User: What chemical problem does this site on the serine/threonine-protein kinase RsbW from Rhodovulum imhoffii pose for a minibinder?

Target: MRVAATRQGVRRALVRIVAELRRTGVNEAHYGTVEIVLAEAMNNVVEHAYSDRTGGEIRLLVAHGPEGTLLQLRDRGAPLDWVGEQPYGRPPHPETLPEGGFGWPLIRLLSENCHYQRRNGENCLSITISLS

Starting binder: MSRFLDDLMILLRSKSQEQIQKIIDELEKYYPGFKSAFRKFLRELVESGYLKEVLDERGMSIEVDGDTVTITAEVNGKPENHIFELSPNQ

The two are predicted to dock like this:
């Protein structure tokens, strides 16, 4: 699906995805984890890849299977500040928690795997969330 | 509502008290000072007049007592208490 790289676009996409997760019979703990990881991932793209402009988009893939949920975010914004396979972007300082949420560390804590790649001007962030 | 409160609401609705406490403890390892900032923010939220009204409208209340925070929130139409320890990790 295509998501406007804005806070409102993120909010609309989350509503749609949570509704689809509930239809699949996935338990509430799992779709809650998917919801928060996806919210943090998309908001980080908006804040860091598109921080100095509007009009960007996120191409979002959400795929469910017997082993869990795959999230894939693609955008043509600025490169994310990423070192290796770890999301080491600039985490918010504790004093800015209200504005920035929990950030990349929460994604890392709740995901089974997180992989970032940039090729041909496109960011691709892949996140797997296991059912168990 | 701030991004932090949005995240907190999702956690309260989808995870147990024990699971959330573990997340808080792990975040402190990543961000030294996280628990202190979390406690300070919750205390300021409780003391704010109109933000307190927003919490009351949602059936949510927050009590900060030293390093212990108690959050009462409606989960599936029922009030649930969540108690967290925000002292620094040992």
């Amino acid at each position: 699906m295509r998501v406007a790289a804005t806070r409102q676009g993120v909010r609309r996409a989350l509503v749609r995805i949570v509704a689809e997760l509930r239809r699949t019979g996935v338990n509430e703990a799992h779709y809650g984890t998917v919801e928060i990881v996806l919210a943090e991932a998309m908001n980080n793209v908006v804040e860091h890849a598109y921080s100095d402009r509007t009009g960007g988009e996120i191409r979002l893939l959400v795929a469910h299977g017997p082993e869990g949920t795959l999230l894939q975010l693609r955008d043509r914004g600025a490169p994310l500040d990423w070192v290796g396979e770890q999301p080491y972007g600039r985490p918010p300082h504790p004093e800015t928690l209200p504005e920035g949420g929990f950030g990349w560390p929460l994604i890392r804590l709740l995901s089974e795997n997180c992989h970032y790649q940039r090729r041909n001007g496109e960011n691709c962030l892949s996140i797997t969330i296991s059912l168990s | 509502m701030s991004r932090f409160l949005d995240d907190l609401m999702i956690l309260l609705r989808s995870k147990s008290q024990e699971q959330i406490q573990k997340i808080i403890d792990e975040l402190e390892k990543y961000y030294p000072g996280f628990k202190s900032a979390f406690r300070k923010f919750l205390r300021e939220l409780v003391e704010s007049g109109y933000l307190k009204e927003v919490l009351d409208e949602r059936g949510m209340s927050i009590e900060v007592d030293g390093d212990t925070v108690t959050i009462t929130a409606e989960v599936n139409g029922k009030p649930e208490n969540h108690i967290f320890e925000l002292s620094p990790n040992q």

Reply: The site sets helices rich in charged side chains beside a stretch of prolines, glycines and hydrophobic residues. A binder has to cover the nonpolar surface without stranding charges away from water or a partner. The structures and binding effects here are computed, not measured, and may be mistaken. Each design is compared with the incumbent, the best so far.

User: Should I expect K15N/L27E to leave binding intact, or change it?

Reply: Change it, much for the worse, in the prediction. Binder Lys15 hydrogen-bonds to target Thr33, and binder Leu27 rests against target Phe102, Pro105 and Leu109. The variant has no reliable pose, but a carboxylate on that greasy patch is a plausible cost.

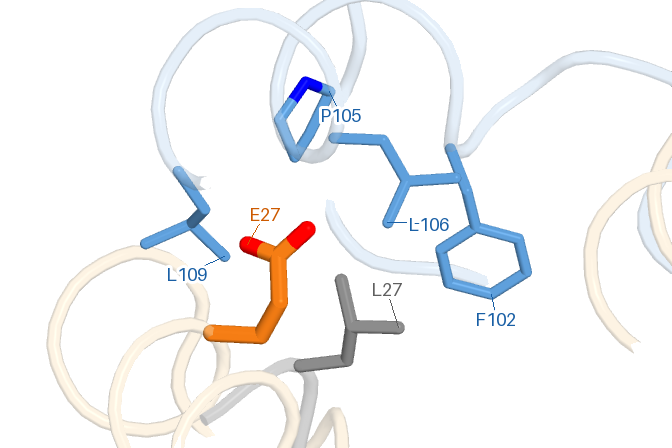
L27E near target Phe102, Pro105, Leu106 and Leu109, with the old side chain gray, the new one orange and the target blue. Here and below, any dashes link polar atoms that lie close in one sampled model; the text follows the consensus of the predictions, so the two can differ.

User: What does R3K/F4R do to the strength of the complex?

Reply: It is predicted to weaken it. Binder Arg3 forms salt bridges with target Glu40 and Glu47, while binder Phe4 covers target Leu97, Pro98 and Phe102. No dependable pose emerges. Lysine offers fewer hydrogen bonds and arginine brings charge to a nonpolar surface, so either could matter.

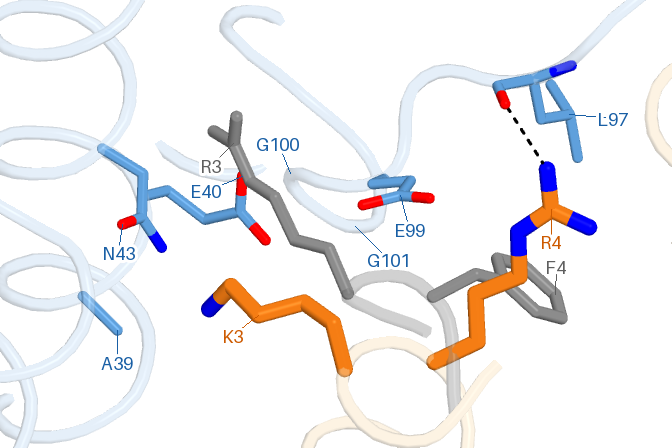
R3K/F4R near target Glu40, Asn43 and Leu97.

User: Is the interaction likely to be reinforced by R3E/A37I?

Reply: No, it is predicted to be undermined. The placement is uncertain, but Glu3 would face the target glutamates that attract Arg3. Isoleucine also adds bulk where binder Ala37 meets target Pro94.

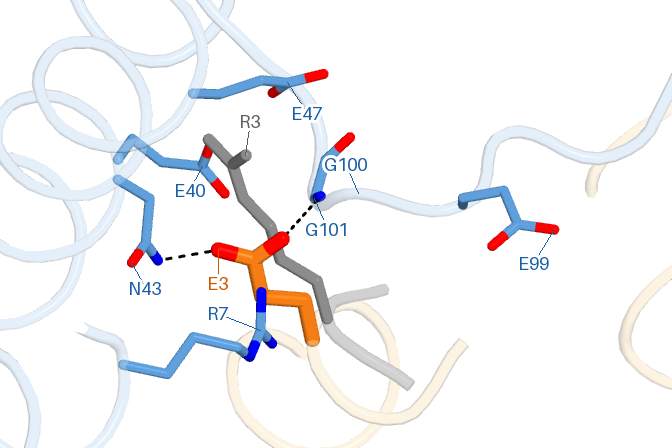
R3E near target Arg7, Glu40 and Glu47.

User: Is L8R/G33H a neutral change as far as binding goes?

Reply: No, it is computed to be very detrimental. Binder Leu8 and Gly33 only graze target Phe102 and Pro94, respectively, and the variant cannot be placed reliably. The contacts don't explain it; the binder's own fold may suffer.

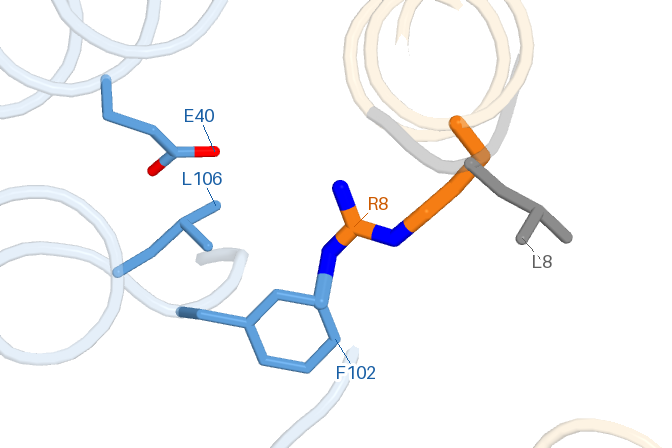
L8R near target Glu40, Phe102 and Leu106.

User: Should I expect E26F to preserve binding, or alter it?

Reply: Alter it, for the better, in the model. Binder Glu26 touches target Leu109, whereas phenylalanine covers both Leu109 and Pro105. A nonpolar ring probably suits these side chains better than a carboxylate. Some contacts shift elsewhere, and this design becomes the incumbent.

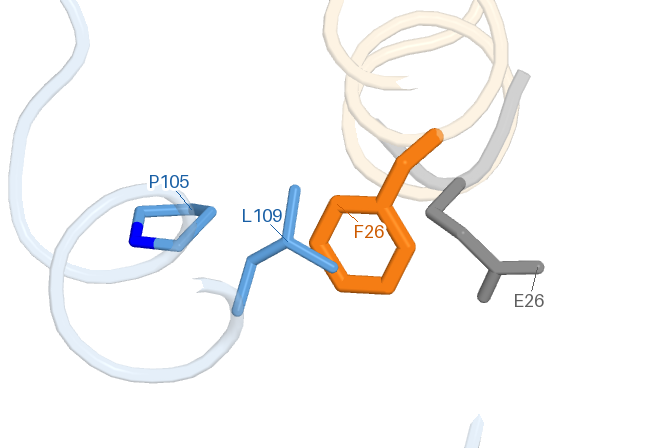
E26F beside target Pro105 and Leu109.

User: What does Y31G/F34N do to the complex?

Reply: It greatly weakens the predicted binding. Binder Tyr31 lies against target Pro98 and Pro105, and binder Phe34 against target Leu97 and Phe102. Removing both rings probably strips away hydrophobic cover, and no trustworthy pose remains.

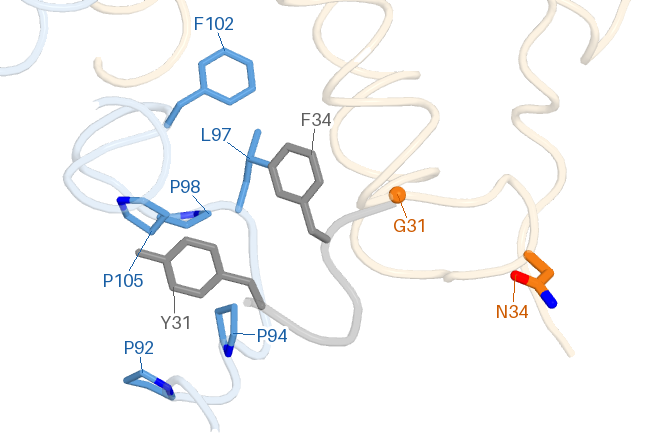
Y31G/F34N overlaid on the incumbent's pose, near target Leu97, Pro98, Phe102 and Pro105.

User: Is L11R/P32L likely to reinforce the interaction?

Reply: No, the prediction has it badly undermined. Binder Leu11 contacts target Phe102, while binder Pro32 only brushes target Arg90 and Pro94. With no clear pose, burying arginine's charge and reshaping the proline's loop are both possible causes.

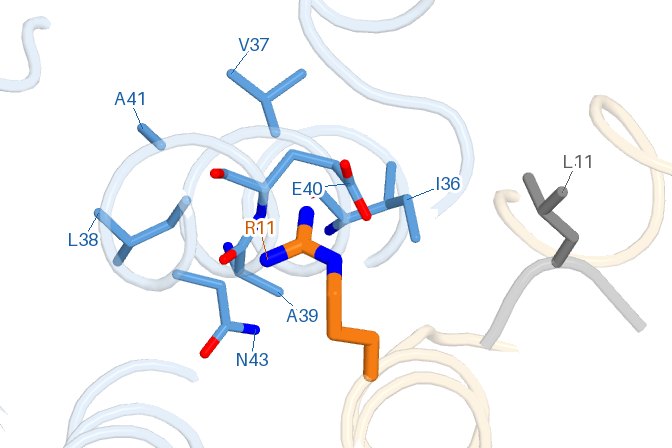
L11R overlaid on the incumbent's pose, near target Ile36, Ala39 and Glu40.

User: Is S14N neutral for binding?

Reply: No, it is predicted to be detrimental. Binder Ser14 sits against target Gly32. Asparagine keeps that contact, reaches target Ile36 and hydrogen-bonds to target Glu35. However, binder Phe4 loses target Phe102 and binder Asp7 loses Ile36, so the larger side chain may nudge the first helix out of place.

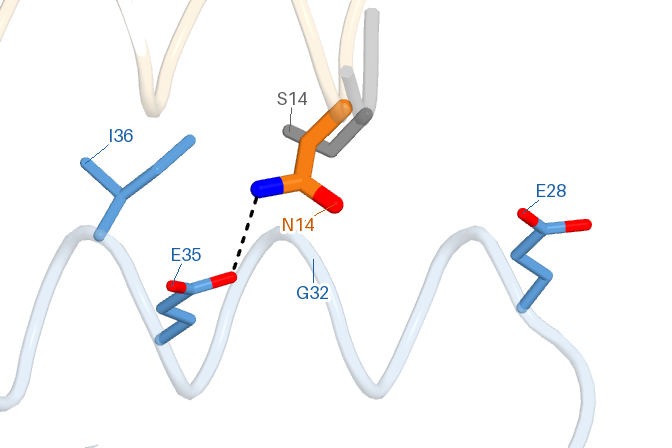
S14N near target Gly32, Glu35 and Ile36.

User: Should I expect D7L/F26E to leave binding as it is?

Reply: No, expect a change for the worse. Leucine removes the repulsion between binder Asp7 and target Glu40 and still touches target Phe102, but loses target Ile36. Restoring binder Glu26 gives up target Pro105. That reverses an earlier gain, so leucine's own effect is unclear.

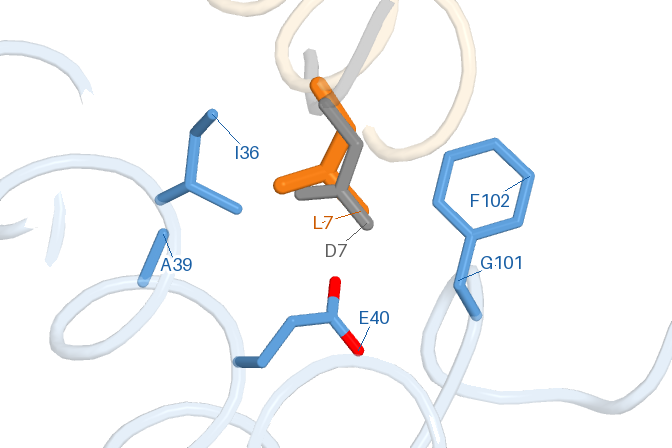
D7L near target Ile36, Glu40 and Phe102.

User: What does Y30E/Y31L do to the strength of the complex?

Reply: It strengthens it, according to the prediction. Binder Tyr30 leans on target Pro105, whereas glutamate forms a salt bridge with target Arg108. Binder Leu31 meets target Pro92 in place of the tyrosine's Pro98 and Pro105. Charge pairing and a better loop fit may both contribute, and both mutations join the incumbent.

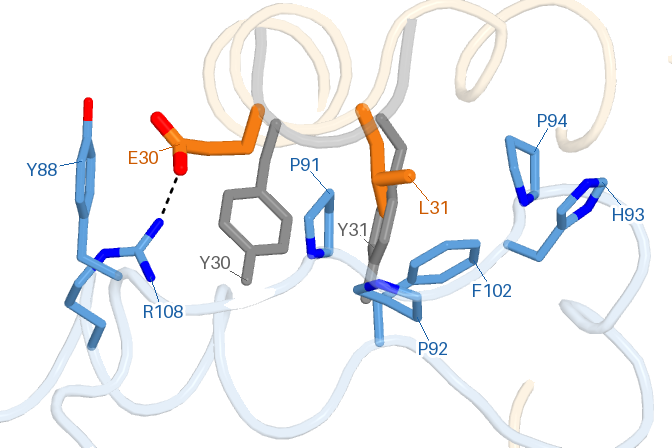
Y30E/Y31L near target Pro92, Pro94 and Arg108.

User: Is the interaction likely to be reinforced by F4L/L27M?

Reply: Yes, it is predicted to be reinforced. Binder Leu4 keeps phenylalanine's contacts with target Leu97 and Pro98, adds Gly101 and Phe102, and makes a backbone-to-backbone hydrogen bond with Pro98. Binder Met27 touches target Phe102 and Pro105, as leucine does. The smaller Leu4 may let the loop settle closer, though neither mutation is isolated. Both are carried forward.

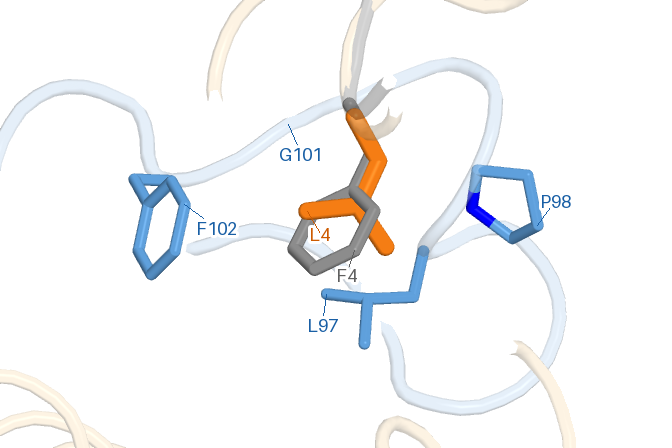
F4L beside target Leu97, Pro98, Gly101 and Phe102.

User: Is L4Q a neutral change?

Reply: No, it harms predicted binding. Glutamine at binder position 4 hydrogen-bonds to the backbone of target Pro98, but loses leucine's packing against Pro98 and Phe102. Binder Arg3 also loses its backbone bond to Pro98. A polar amide seems a poor substitute for hydrocarbon here.

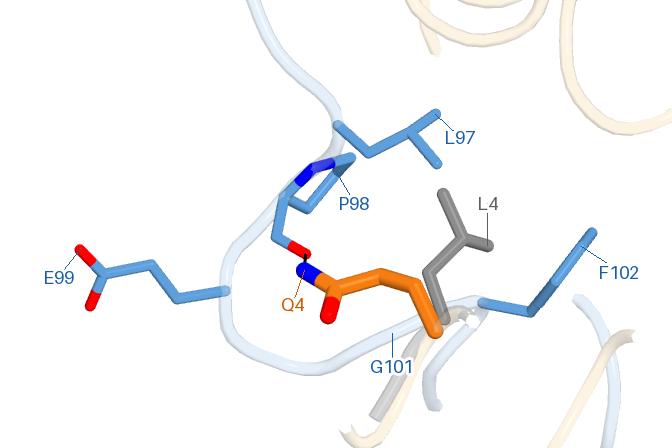
L4Q beside target Leu97, Pro98 and Phe102.

User: Should I expect F34I to leave binding intact, or change it?

Reply: Expect it to change, much for the worse. Binder Phe34 spans target Leu97 and Phe102, and the isoleucine variant has no convincing pose. Hydrophobicity alone seems insufficient: the ring's reach and flat shape may matter, and a beta-branched side chain may suit this helix less.

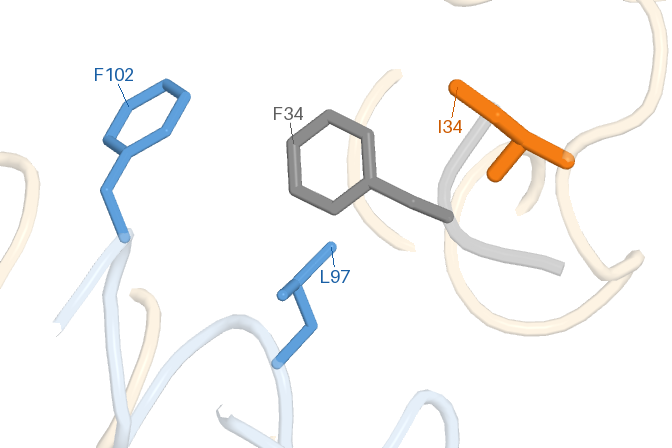
F34I overlaid on the incumbent's pose, beside target Leu97 and Phe102.

User: What does S2K/R3K do to the complex?

Reply: It weakens it sharply in the model. Binder Lys2 keeps serine's contact with target Pro98 and adds a salt bridge to target Glu99. Binder Lys3, however, loses arginine's salt bridges to target Glu40 and Glu47 and its hydrogen bond to Asn44. This suggests that the branched guanidinium group matters beyond its charge.

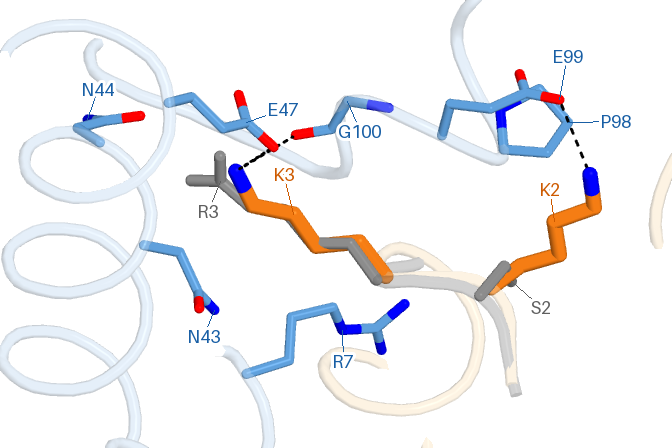
S2K/R3K near target Asn44, Glu47, Pro98 and Glu99.

User: Is I10A/E30D likely to reinforce the interaction?

Reply: No, it is expected to undermine it severely. Binder Ala10 keeps target Ile36 but loses isoleucine's contact with Glu35. Binder Asp30 still touches target Pro105 but lacks glutamate's salt bridge to Arg108. Both side chains may simply be too short.

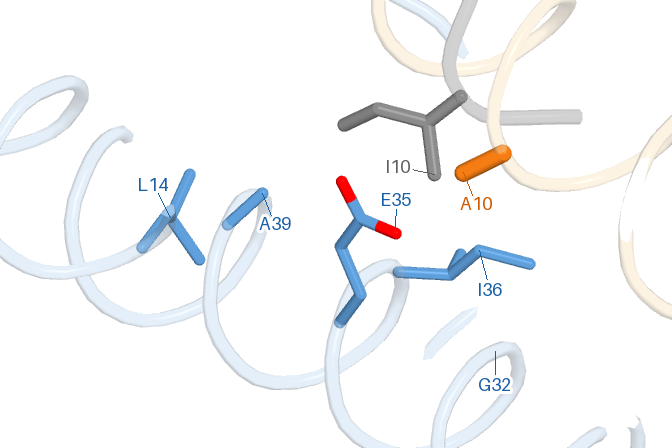
I10A near target Gly32, Glu35 and Ile36.

User: Is R3E/F26M neutral as far as binding goes?

Reply: No, it is predicted to be highly detrimental. Binder Glu3 pairs with target Arg7, but faces like charges at target Glu40 and Glu47, where arginine makes salt bridges. Binder Met26 keeps target Leu109 but loses the ring's contact with Pro105. Repulsion and reduced packing probably both contribute.

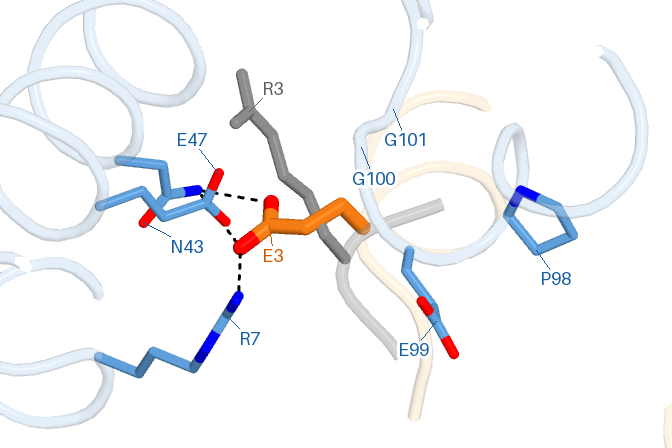
R3E near target Arg7, Asn43 and Glu47.

User: Should I expect A37L/F38D to preserve binding, or alter it?

Reply: Alter it, with a large predicted loss. Binder Ala37 tucks against target Pro94 and Leu97, and binder Phe38 skims Leu97. The variant's placement is unresolved. Leucine may crowd the target's loop, or aspartate may destabilize the binder's helix.

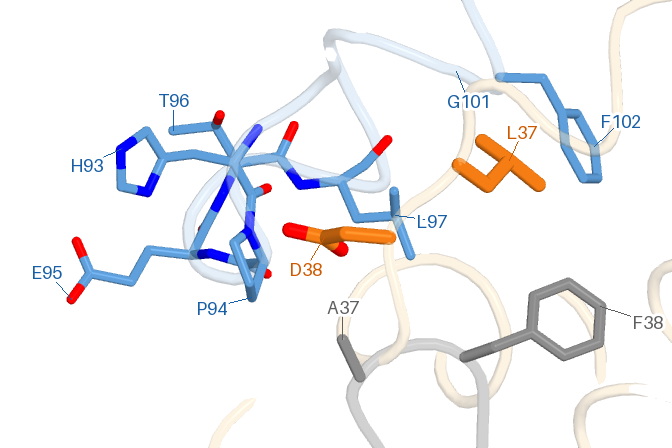
A37L/F38D overlaid on the incumbent's pose, near target Pro94, Leu97 and Phe102.

User: What does D6R/F41N do to the strength of the complex?

Reply: It lowers the computed strength. Binder Asp6 forms salt bridges with target Arg7 and Arg11, whereas arginine loses both and puts a like charge near Arg11. Binder Asn41 still touches target Pro98, as phenylalanine does. The charge reversal is the likelier cause, though it is not isolated.

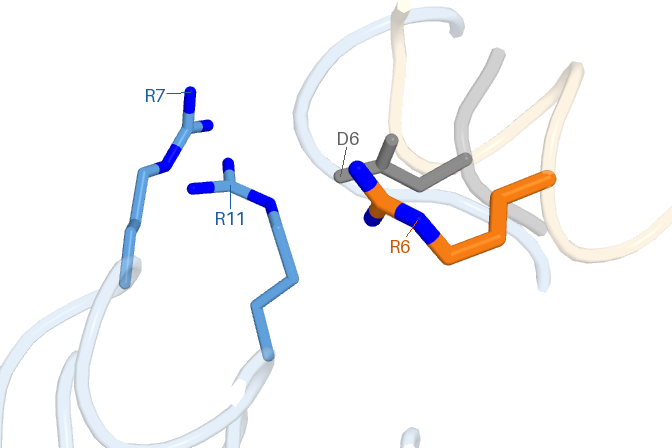
D6R beside target Arg7 and Arg11.

User: Is the interaction likely to be reinforced by L4E?

Reply: No, the model has it undermined. Binder Glu4 retains only target Gly101, giving up leucine's contacts with Leu97, Pro98 and Phe102 and its backbone bond to Pro98. Like glutamine, it seems too polar for this surface.

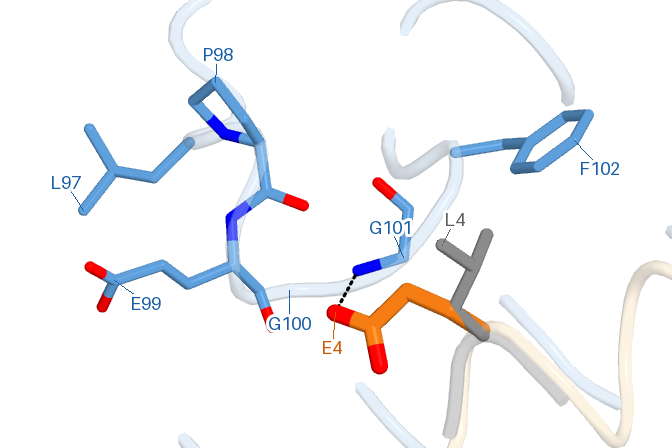
L4E near target Leu97, Pro98, Gly101 and Phe102.

User: Which design is best overall, and what does this target want?

Reply: The best carries F4L/E26F/L27M/Y30E/Y31L. It is predicted to bind far better than the start, and its interface is modelled with confidence.

Final binder: MSRLLDDLMILLRSKSQEQIQKIIDFMEKELPGFKSAFRKFLRELVESGYLKEVLDERGMSIEVDGDTVTITAEVNGKPENHIFELSPNQ

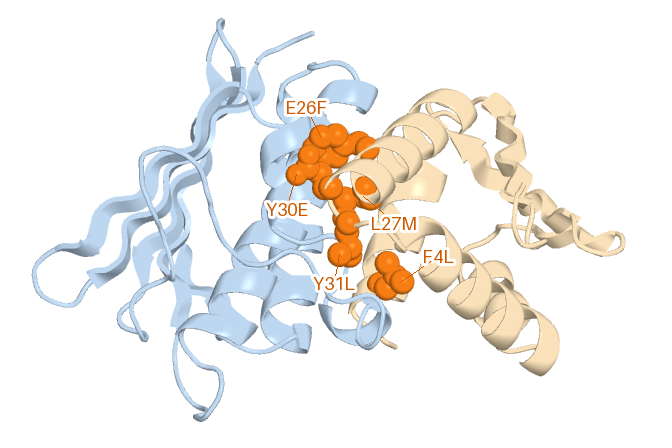
The whole final complex, with the target pale blue, the binder pale orange and the side chains that differ from the start as orange spheres.

The predictions favor well-fitted nonpolar cover for target Leu97, Pro98, Phe102, Pro105 and Leu109. Single mutations support leucine over glutamine or glutamate at binder position 4, phenylalanine over glutamate at 26, and phenylalanine over isoleucine at 34. Binder Ile10, Leu11, Met27 and Leu31 extend the hydrophobic face, though their individual contributions are unresolved.

Around that face, the predictions favor matched charges with enough reach: binder Arg3 for target Glu40 and Glu47, binder Asp6 for target Arg7 and Arg11, and binder Glu30 for target Arg108. This evidence comes from paired mutations and is less certain.

They argue against polar groups on the nonpolar patch, reversing or shortening those charged side chains, and adding bulk at binder Ser14 or, more tentatively, Ala37. A new hydrogen bond or salt bridge may not repay the contacts it displaces.